A nanobody against bacterial ribosomal protein bL21

Target, large ribosomal subunit protein bL21: MYAVIGLNGHQYIVTEGDSITVDSLDVEEGKKLEIKEVLSIFDEKGESVTVGAPYLTKASVVCDVVAHQKGDKIRITKFKRKNRYERTIGFRPQQTVLHIKKINA

Starting nanobody (VHH): QVKLQESGGGLVQPGGSLRLSCASSVPNFFTYVAGWYRQAPGKQRELVAGISVLGDTKYADSVKGRFTISRDDAKNTVFLQMNSLTTEDTAVYYCNAYQIVNGRRPEYWGQGTQVTVSS

The site lies on the target's strands, mainly the stretch from G17 to T21, the nearby D64, V66, A67 and Q69, and the run of Q95, V97, H99 and K101. Residues are numbered sequentially along each chain, with no antibody numbering scheme. All mutations are in the nanobody, and each variant is compared with the reference, the best design up to that point. Every structure and every change in affinity described here is a computer prediction, not a measurement.

1. Q: What does N102→D do in CDR3? A: Predicted affinity rises. The original asparagine only grazes target Y12, T21 and D23. The aspartate is similar in shape but places a negative charge near target D23, which would ordinarily be unfavorable, so the contacts do not explain the gain. N102→D is carried forward, and this variant becomes the reference.

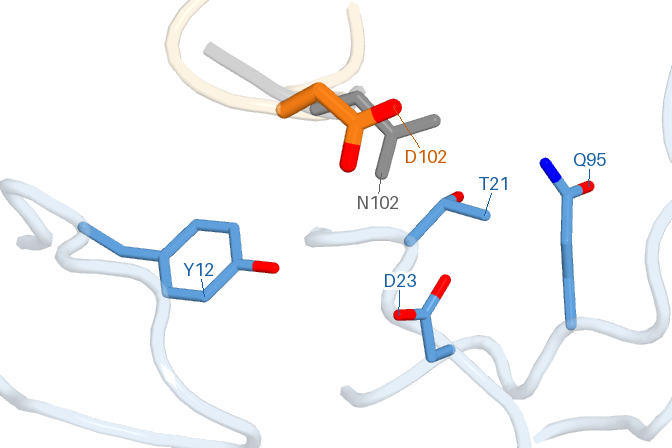
N102→D near target Y12, T21, D23 and Q95, with the old side chain in gray, the new one in orange and target residues in blue. Each close-up shows one of several predicted models, with close polar atoms joined by dashes; only those that persist from model to model count as bonds in the text.

2. Q: How does I100→T, also in CDR3, fare? A: Predicted affinity falls sharply, and the nanobody can no longer be placed reliably on the target. In the reference, I100 rests against target D18 and I20 while its backbone hydrogen-bonds to the backbone of target S19 and T21, much as one strand pairs with another. Threonine is also branched, but smaller and more polar. It may give this pairing less support in the present sequence, though there is no dependable structure to check. The reference keeps I100.

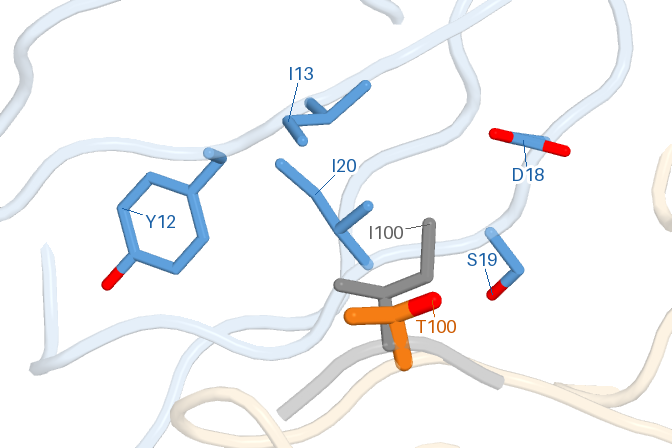
I100→T with target Y12, I13, D18, S19 and I20.

3. Q: What happens with S52→Q/V101→H, in CDR2 and CDR3? A: The pair brings a large fall in predicted affinity and leaves the binding mode uncertain. Binder S52 makes a hydrogen bond to target H99 in the reference, and binder V101 lies against target T21. Both replacements are bigger: glutamine holds its polar group farther out, and histidine puts a polar ring where a compact hydrocarbon sat. Either could disrupt a close fit, and their effects cannot be separated. Neither is kept.

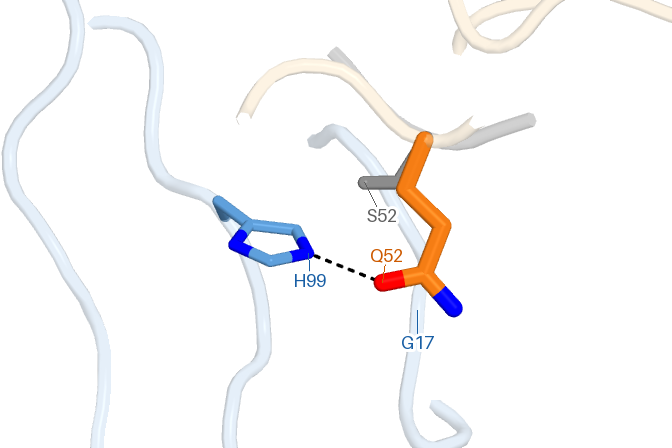
S52→Q with target G17 and H99.

4. Q: What is the effect of T31→A in CDR1? A: Predicted affinity goes up. Alanine preserves what threonine does, namely a backbone hydrogen bond to target S19 and contact with target V97, so the hydroxyl appears dispensable. Over in CDR2, binder V53 now reaches target S19 and binder L54 reaches target V66. Trimming the side chain plausibly lets the neighboring loop settle closer to the strands. The reference now carries T31→A/N102→D.

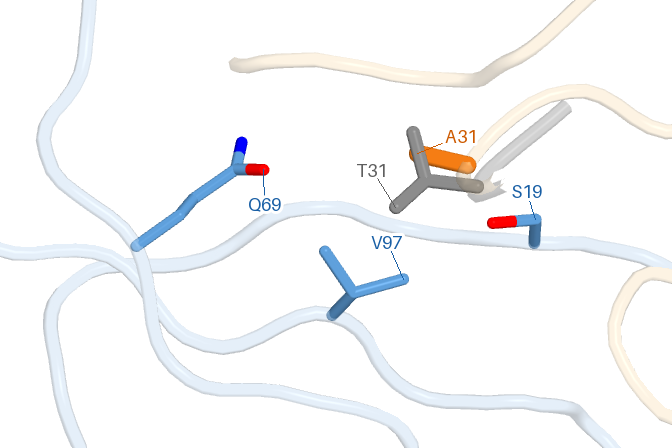
T31→A with target S19, Q69 and V97.

5. Q: And Q99→L in CDR3? A: Predicted affinity drops steeply, with no trustworthy model of the complex. In the reference, binder Q99 hydrogen-bonds to target T21, right beside the backbone pairing made by binder I100. Leucine has comparable bulk, but its side chain can neither give nor accept a hydrogen bond. Losing that polar link is a likely cause, and Q99 stays.

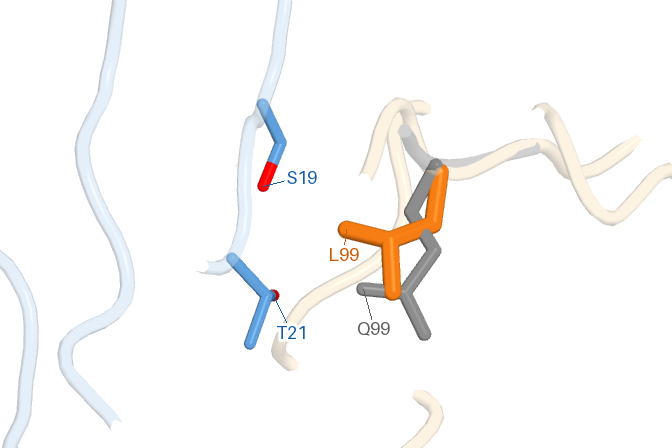
Q99→L laid onto the earlier design's pose, with target S19 and T21.

6. Q: What comes of S52→Y/I100→N, in CDR2 and CDR3? A: There is a large fall in predicted affinity, and the nanobody's position becomes unclear. Tyrosine puts a large ring in place of the small serine that hydrogen-bonds to target H99. Asparagine replaces the isoleucine lying on target D18 and I20 with a polar residue less inclined to form a strand. Crowding in CDR2 or looser backbone pairing in CDR3 could be responsible, but the variant cannot tell them apart. The reference is unchanged.

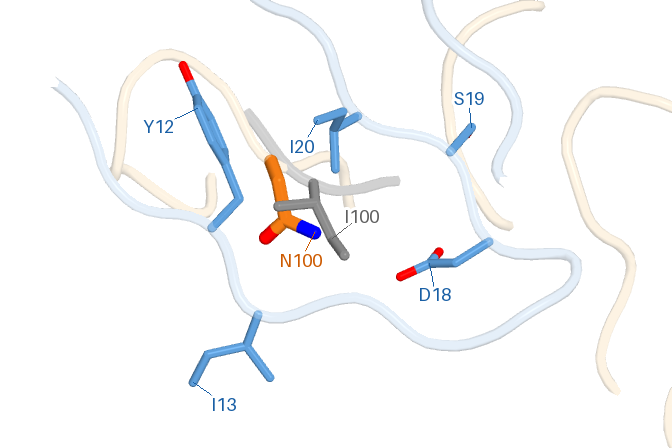
I100→N with target Y12, I13, D18, S19 and I20.

7. Q: How does the design respond to V33→Y/I100→Y, in CDR1 and CDR3? A: Predicted affinity falls a long way, and no convincing arrangement of the two proteins emerges. In the reference, binder V33 touches target D18 and S19, and binder I100 touches target D18 and I20. Two compact side chains on the same short stretch are therefore exchanged for aromatic rings. They may be too bulky to let the backbones meet, although neither can be blamed individually. Both mutations are dropped.

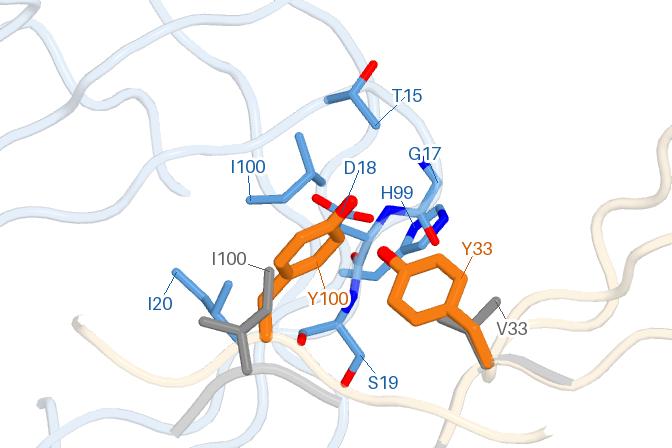
V33→Y/I100→Y laid onto the earlier design's pose, with target residues including G17, D18, S19, I20 and H99.

8. Q: What does I100→T do now that the reference carries A31? A: Predicted affinity is essentially unchanged. Threonine maintains the backbone hydrogen bonds to target S19 and T21 and still touches target I20. It gives up contact with target D18, while binder D102 no longer sits close to the like charge of target D23. The same mutation causes a large fall in variant 2, and the two sequences differ only at position 31. Perhaps the fit with A31 is secure enough to tolerate a smaller branched residue at 100. With no gain to show, the reference retains isoleucine.

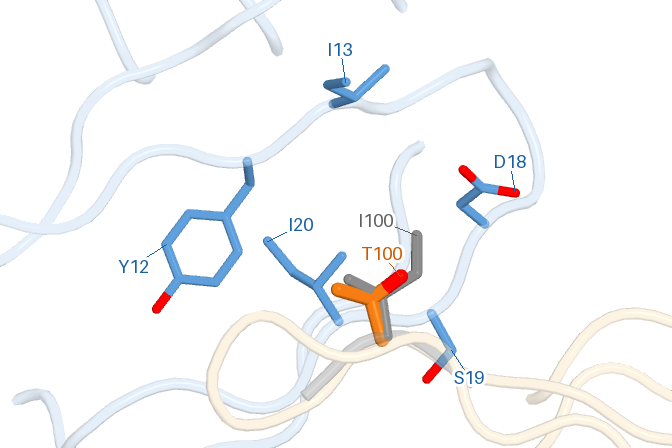
I100→T with target Y12, I13, D18, S19 and I20.

9. Q: Where does L54→Y in CDR2 lead? A: To a fall in predicted affinity. Leucine lies against target D64, V66 and H99, whereas tyrosine stays with D64 and H99 but loses V66. A long, flat ring seems to suit this spot less well than a branched aliphatic side chain, and its hydroxyl finds no hydrogen bond to compensate. L54 remains in the reference.

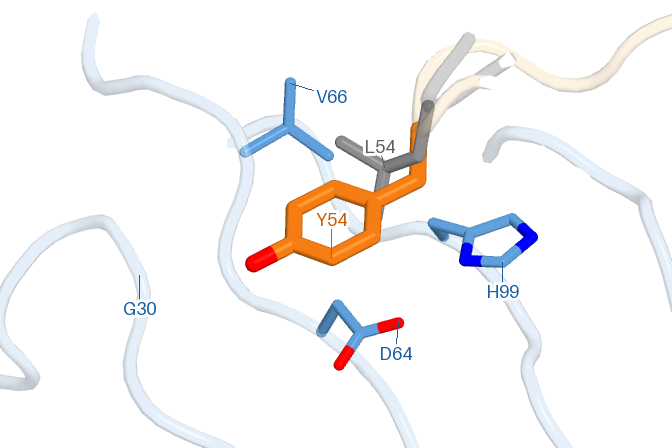
L54→Y with target residues including D64, V66 and H99.

10. Q: What about D56→Q, also in CDR2? A: Predicted affinity falls. The aspartate forms a salt bridge with target K101. Neutral glutamine instead leans on target H99 and hydrogen-bonds to it, and binder S52 picks up contact with target G17. These additions apparently do not make up for the lost charge pair, which suggests that an acid opposite the lysine is worth more than extra neutral contact. D56 is retained.

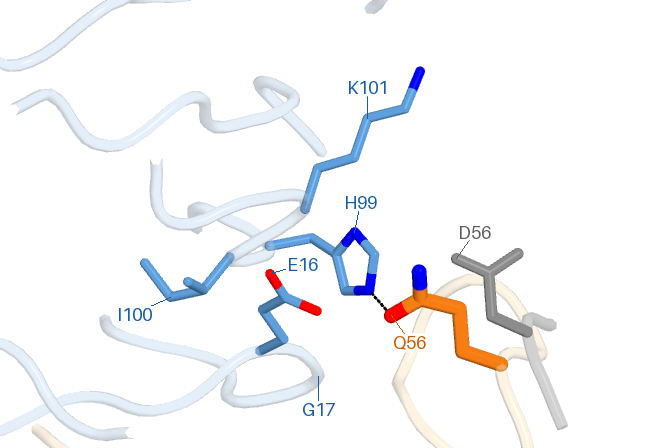
D56→Q with target residues including G17, H99 and K101.

11. Q: How does Y98→W in CDR3 compare? A: The variant's predicted affinity is lower. Tyrosine hydrogen-bonds to target D18, a natural partner for its hydroxyl. Tryptophan touches D18 without making that bond, and binder V33 loses contact with target S19. The larger ring system probably both misses the polar interaction and disturbs the fit next door, so being aromatic does not seem sufficient here. The reference keeps Y98.

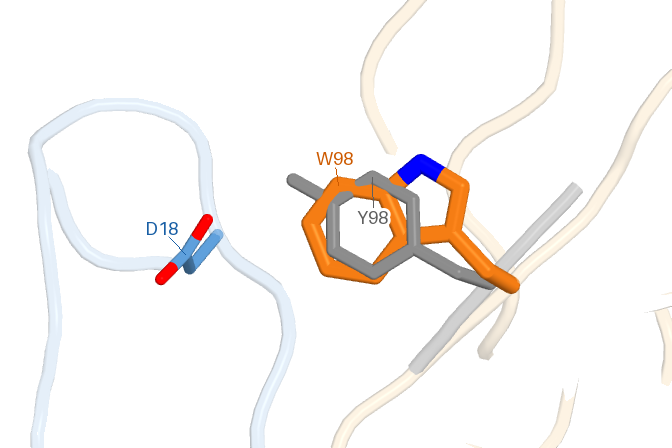
Y98→W with target D18.

12. Q: What follows from A31→L/D56→S, in CDR1 and CDR2? A: Predicted affinity plunges, and the complex cannot be modelled with confidence. In the reference, A31 sits against target V97 with its backbone bonded to target S19, where leucine may well be too large. Serine at 56 cannot form the salt bridge to target K101, whose loss already accompanies a fall in variant 10. Both are reasonable suspects, but neither mutation is tested alone. Neither goes forward.

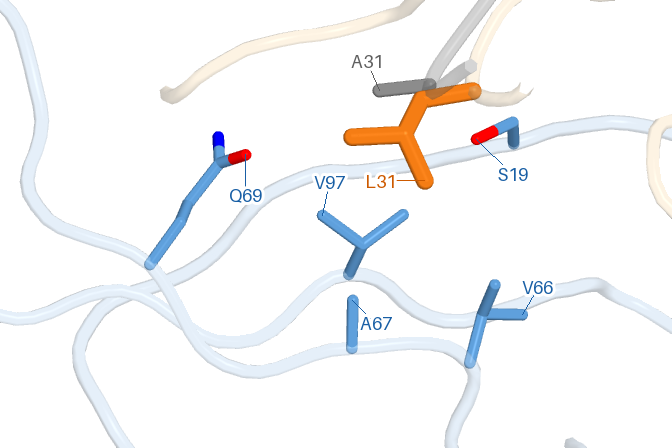
A31→L with target S19, V66, A67, Q69 and V97.

13. Q: What does Q99→D do in CDR3? A: It causes a large fall in predicted affinity and leaves the docking in doubt. Aspartate can accept hydrogen bonds, but it is shorter than glutamine, negatively charged and without an amide donor, so it may be unable to reproduce the bond to target T21. Taken with the leucine result, this suggests that the position needs glutamine's particular reach and neutral amide, with neither bulk nor polarity enough alone. Q99 stays.

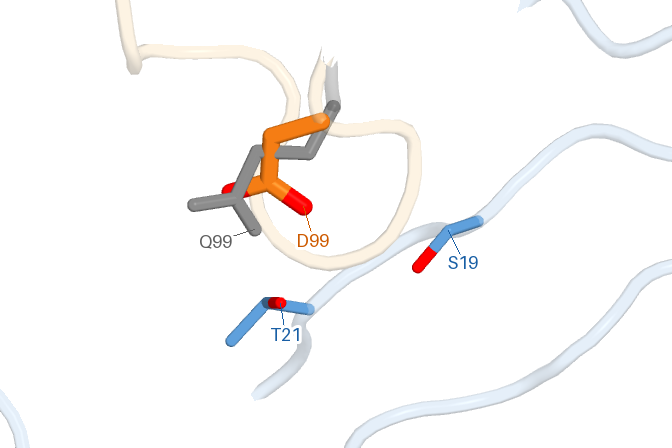
Q99→D laid onto the earlier design's pose, with target S19 and T21.

14. Q: How do A31→G/Y98→W fare together, in CDR1 and CDR3? A: Predicted affinity falls heavily, and no reliable bound structure is found. Y98→W alone loses the hydrogen bond to target D18, yet gives a smaller fall and a defined complex, so glycine appears to add to the damage in this combination. It removes the methyl group near target V97 and may loosen the backbone that bonds to target S19. Glycine's effect on its own is unknown. The reference stands.

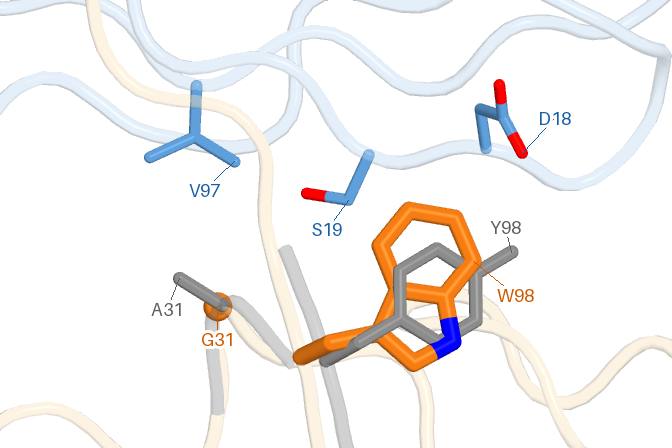
A31→G/Y98→W with target D18, S19 and V97.

15. Q: What is the result of F30→V/L54→F, in CDR1 and CDR2? A: A steep fall in predicted affinity, with the nanobody's placement unresolved. In the reference, binder F30 rests on target A67, and binder L54 on target D64, V66 and H99. This variant shrinks the first side chain and makes the second aromatic. A poor fit for a ring at 54 would agree with the tyrosine result, but the short valine at 30 could matter as much. Both are discarded.

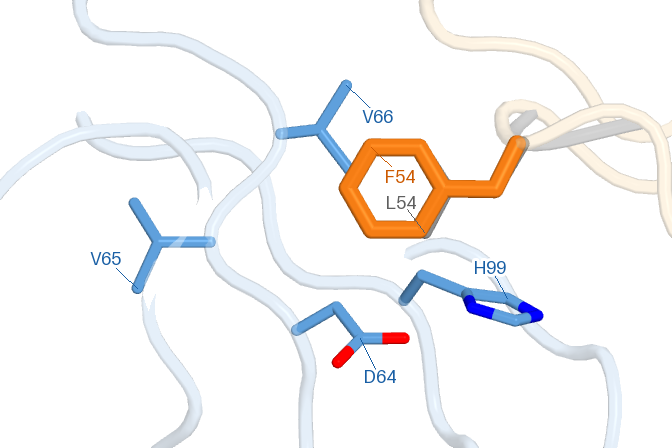
L54→F with target D64, V65, V66 and H99.

16. Q: What happens with A31→P in CDR1? A: Predicted affinity declines. The backbone hydrogen bond to target S19 survives, but contact with target V97 disappears, while binder F30 gains contact with target V66. Proline's ring restricts the backbone and may shift the loop away from the fit that alanine allows. Alanine, small but neither as rigid as proline nor as flexible as glycine, remains in the reference.

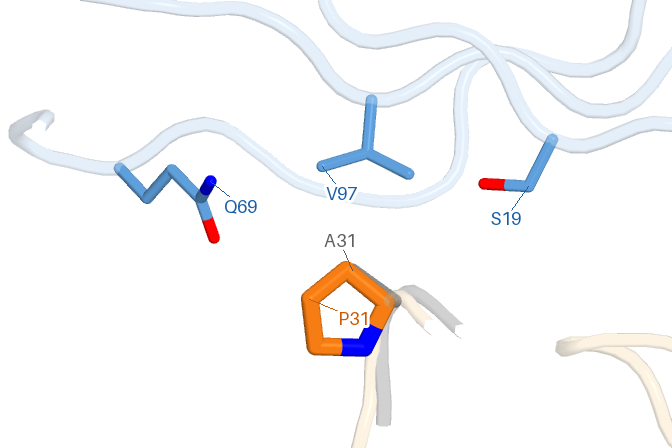
A31→P with target S19, Q69 and V97.

17. Q: And V53→L in CDR2? A: Here predicted affinity falls. Leucine touches the same target residues as valine, S19, V66 and H99, and binder S52 gains contact with target G17. The contacts alone do not account for the loss. One possibility is that the longer side chain fits less comfortably in a space that valine already fills. V53 is kept.

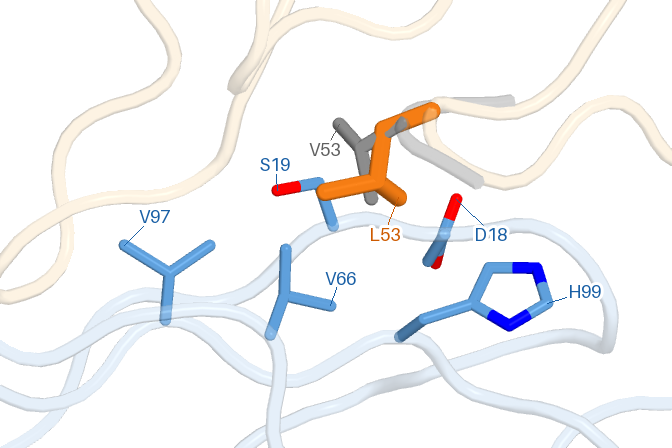
V53→L with target D18, S19, V66, V97 and H99.

18. Q: What does F30→M/L54→I do, in CDR1 and CDR2? A: Predicted affinity rises. Both mutated residues actually engage the target less: M30 only skims target V66 and A67, where phenylalanine rested on A67, and I54 keeps target H99 but leaves D64 and V66. Elsewhere, binder N28 gains a hydrogen bond to target Q69, and binder D102 is no longer close to the like charge of target D23. A small repositioning of the loops may underlie the gain, but neither mutation can be credited alone. Both are carried forward.

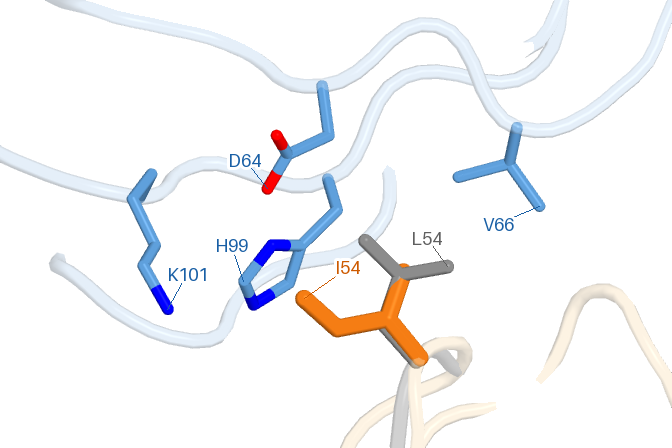
L54→I with target D64, V66, H99 and K101.

The best design overall is variant 18, which carries F30→M/T31→A/L54→I/N102→D. Its predicted affinity is far above that of the starting nanobody, and its interface is modelled with confidence.

Final nanobody: QVKLQESGGGLVQPGGSLRLSCASSVPNFMAYVAGWYRQAPGKQRELVAGISVIGDTKYADSVKGRFTISRDDAKNTVFLQMNSLTTEDTAVYYCNAYQIVDGRRPEYWGQGTQVTVSS

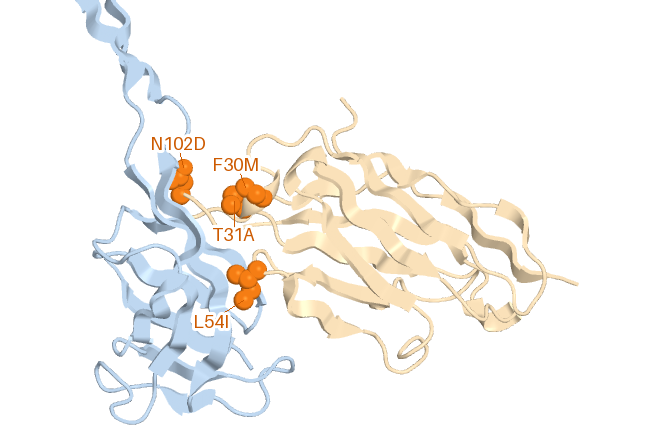
The whole final complex, with the target in pale blue, the binder in pale orange and the side chains that differ from the start as orange spheres.

The predictions favor a binder whose CDR3 pairs backbone to backbone with target S19 and T21. Binder position 100 makes that pairing and suits a compact branched residue: isoleucine works, while threonine is tolerated only in the A31 background. Beside it, the favored residues are Y98 hydrogen-bonding to target D18, Q99 hydrogen-bonding to target T21, and V101 resting on T21. Aspartate is preferred to asparagine at 102, for reasons the contacts leave open.

In CDR1, the predictions favor alanine at 31, touching target V97 and bonded through its backbone to target S19. The best design also has V33 against target D18 and S19, and N28 bonded to target Q69. In CDR2, they favor valine at 53 among target S19, V66 and H99, an aliphatic residue at 54 against H99, and aspartate at 56 for the salt bridge to target K101. M30 and I54 are supported only as a pair.

The predictions argue against giving up the polar interactions at binder positions 56, 98 and 99, placing proline at 31, or enlarging 53 to leucine or 54 to tyrosine. Larger side chains at 31, 33, 52, 100 and 101 also fare badly, though only in paired mutations. Overall, this target appears to reward compact side chains and well-placed polar groups more than added bulk.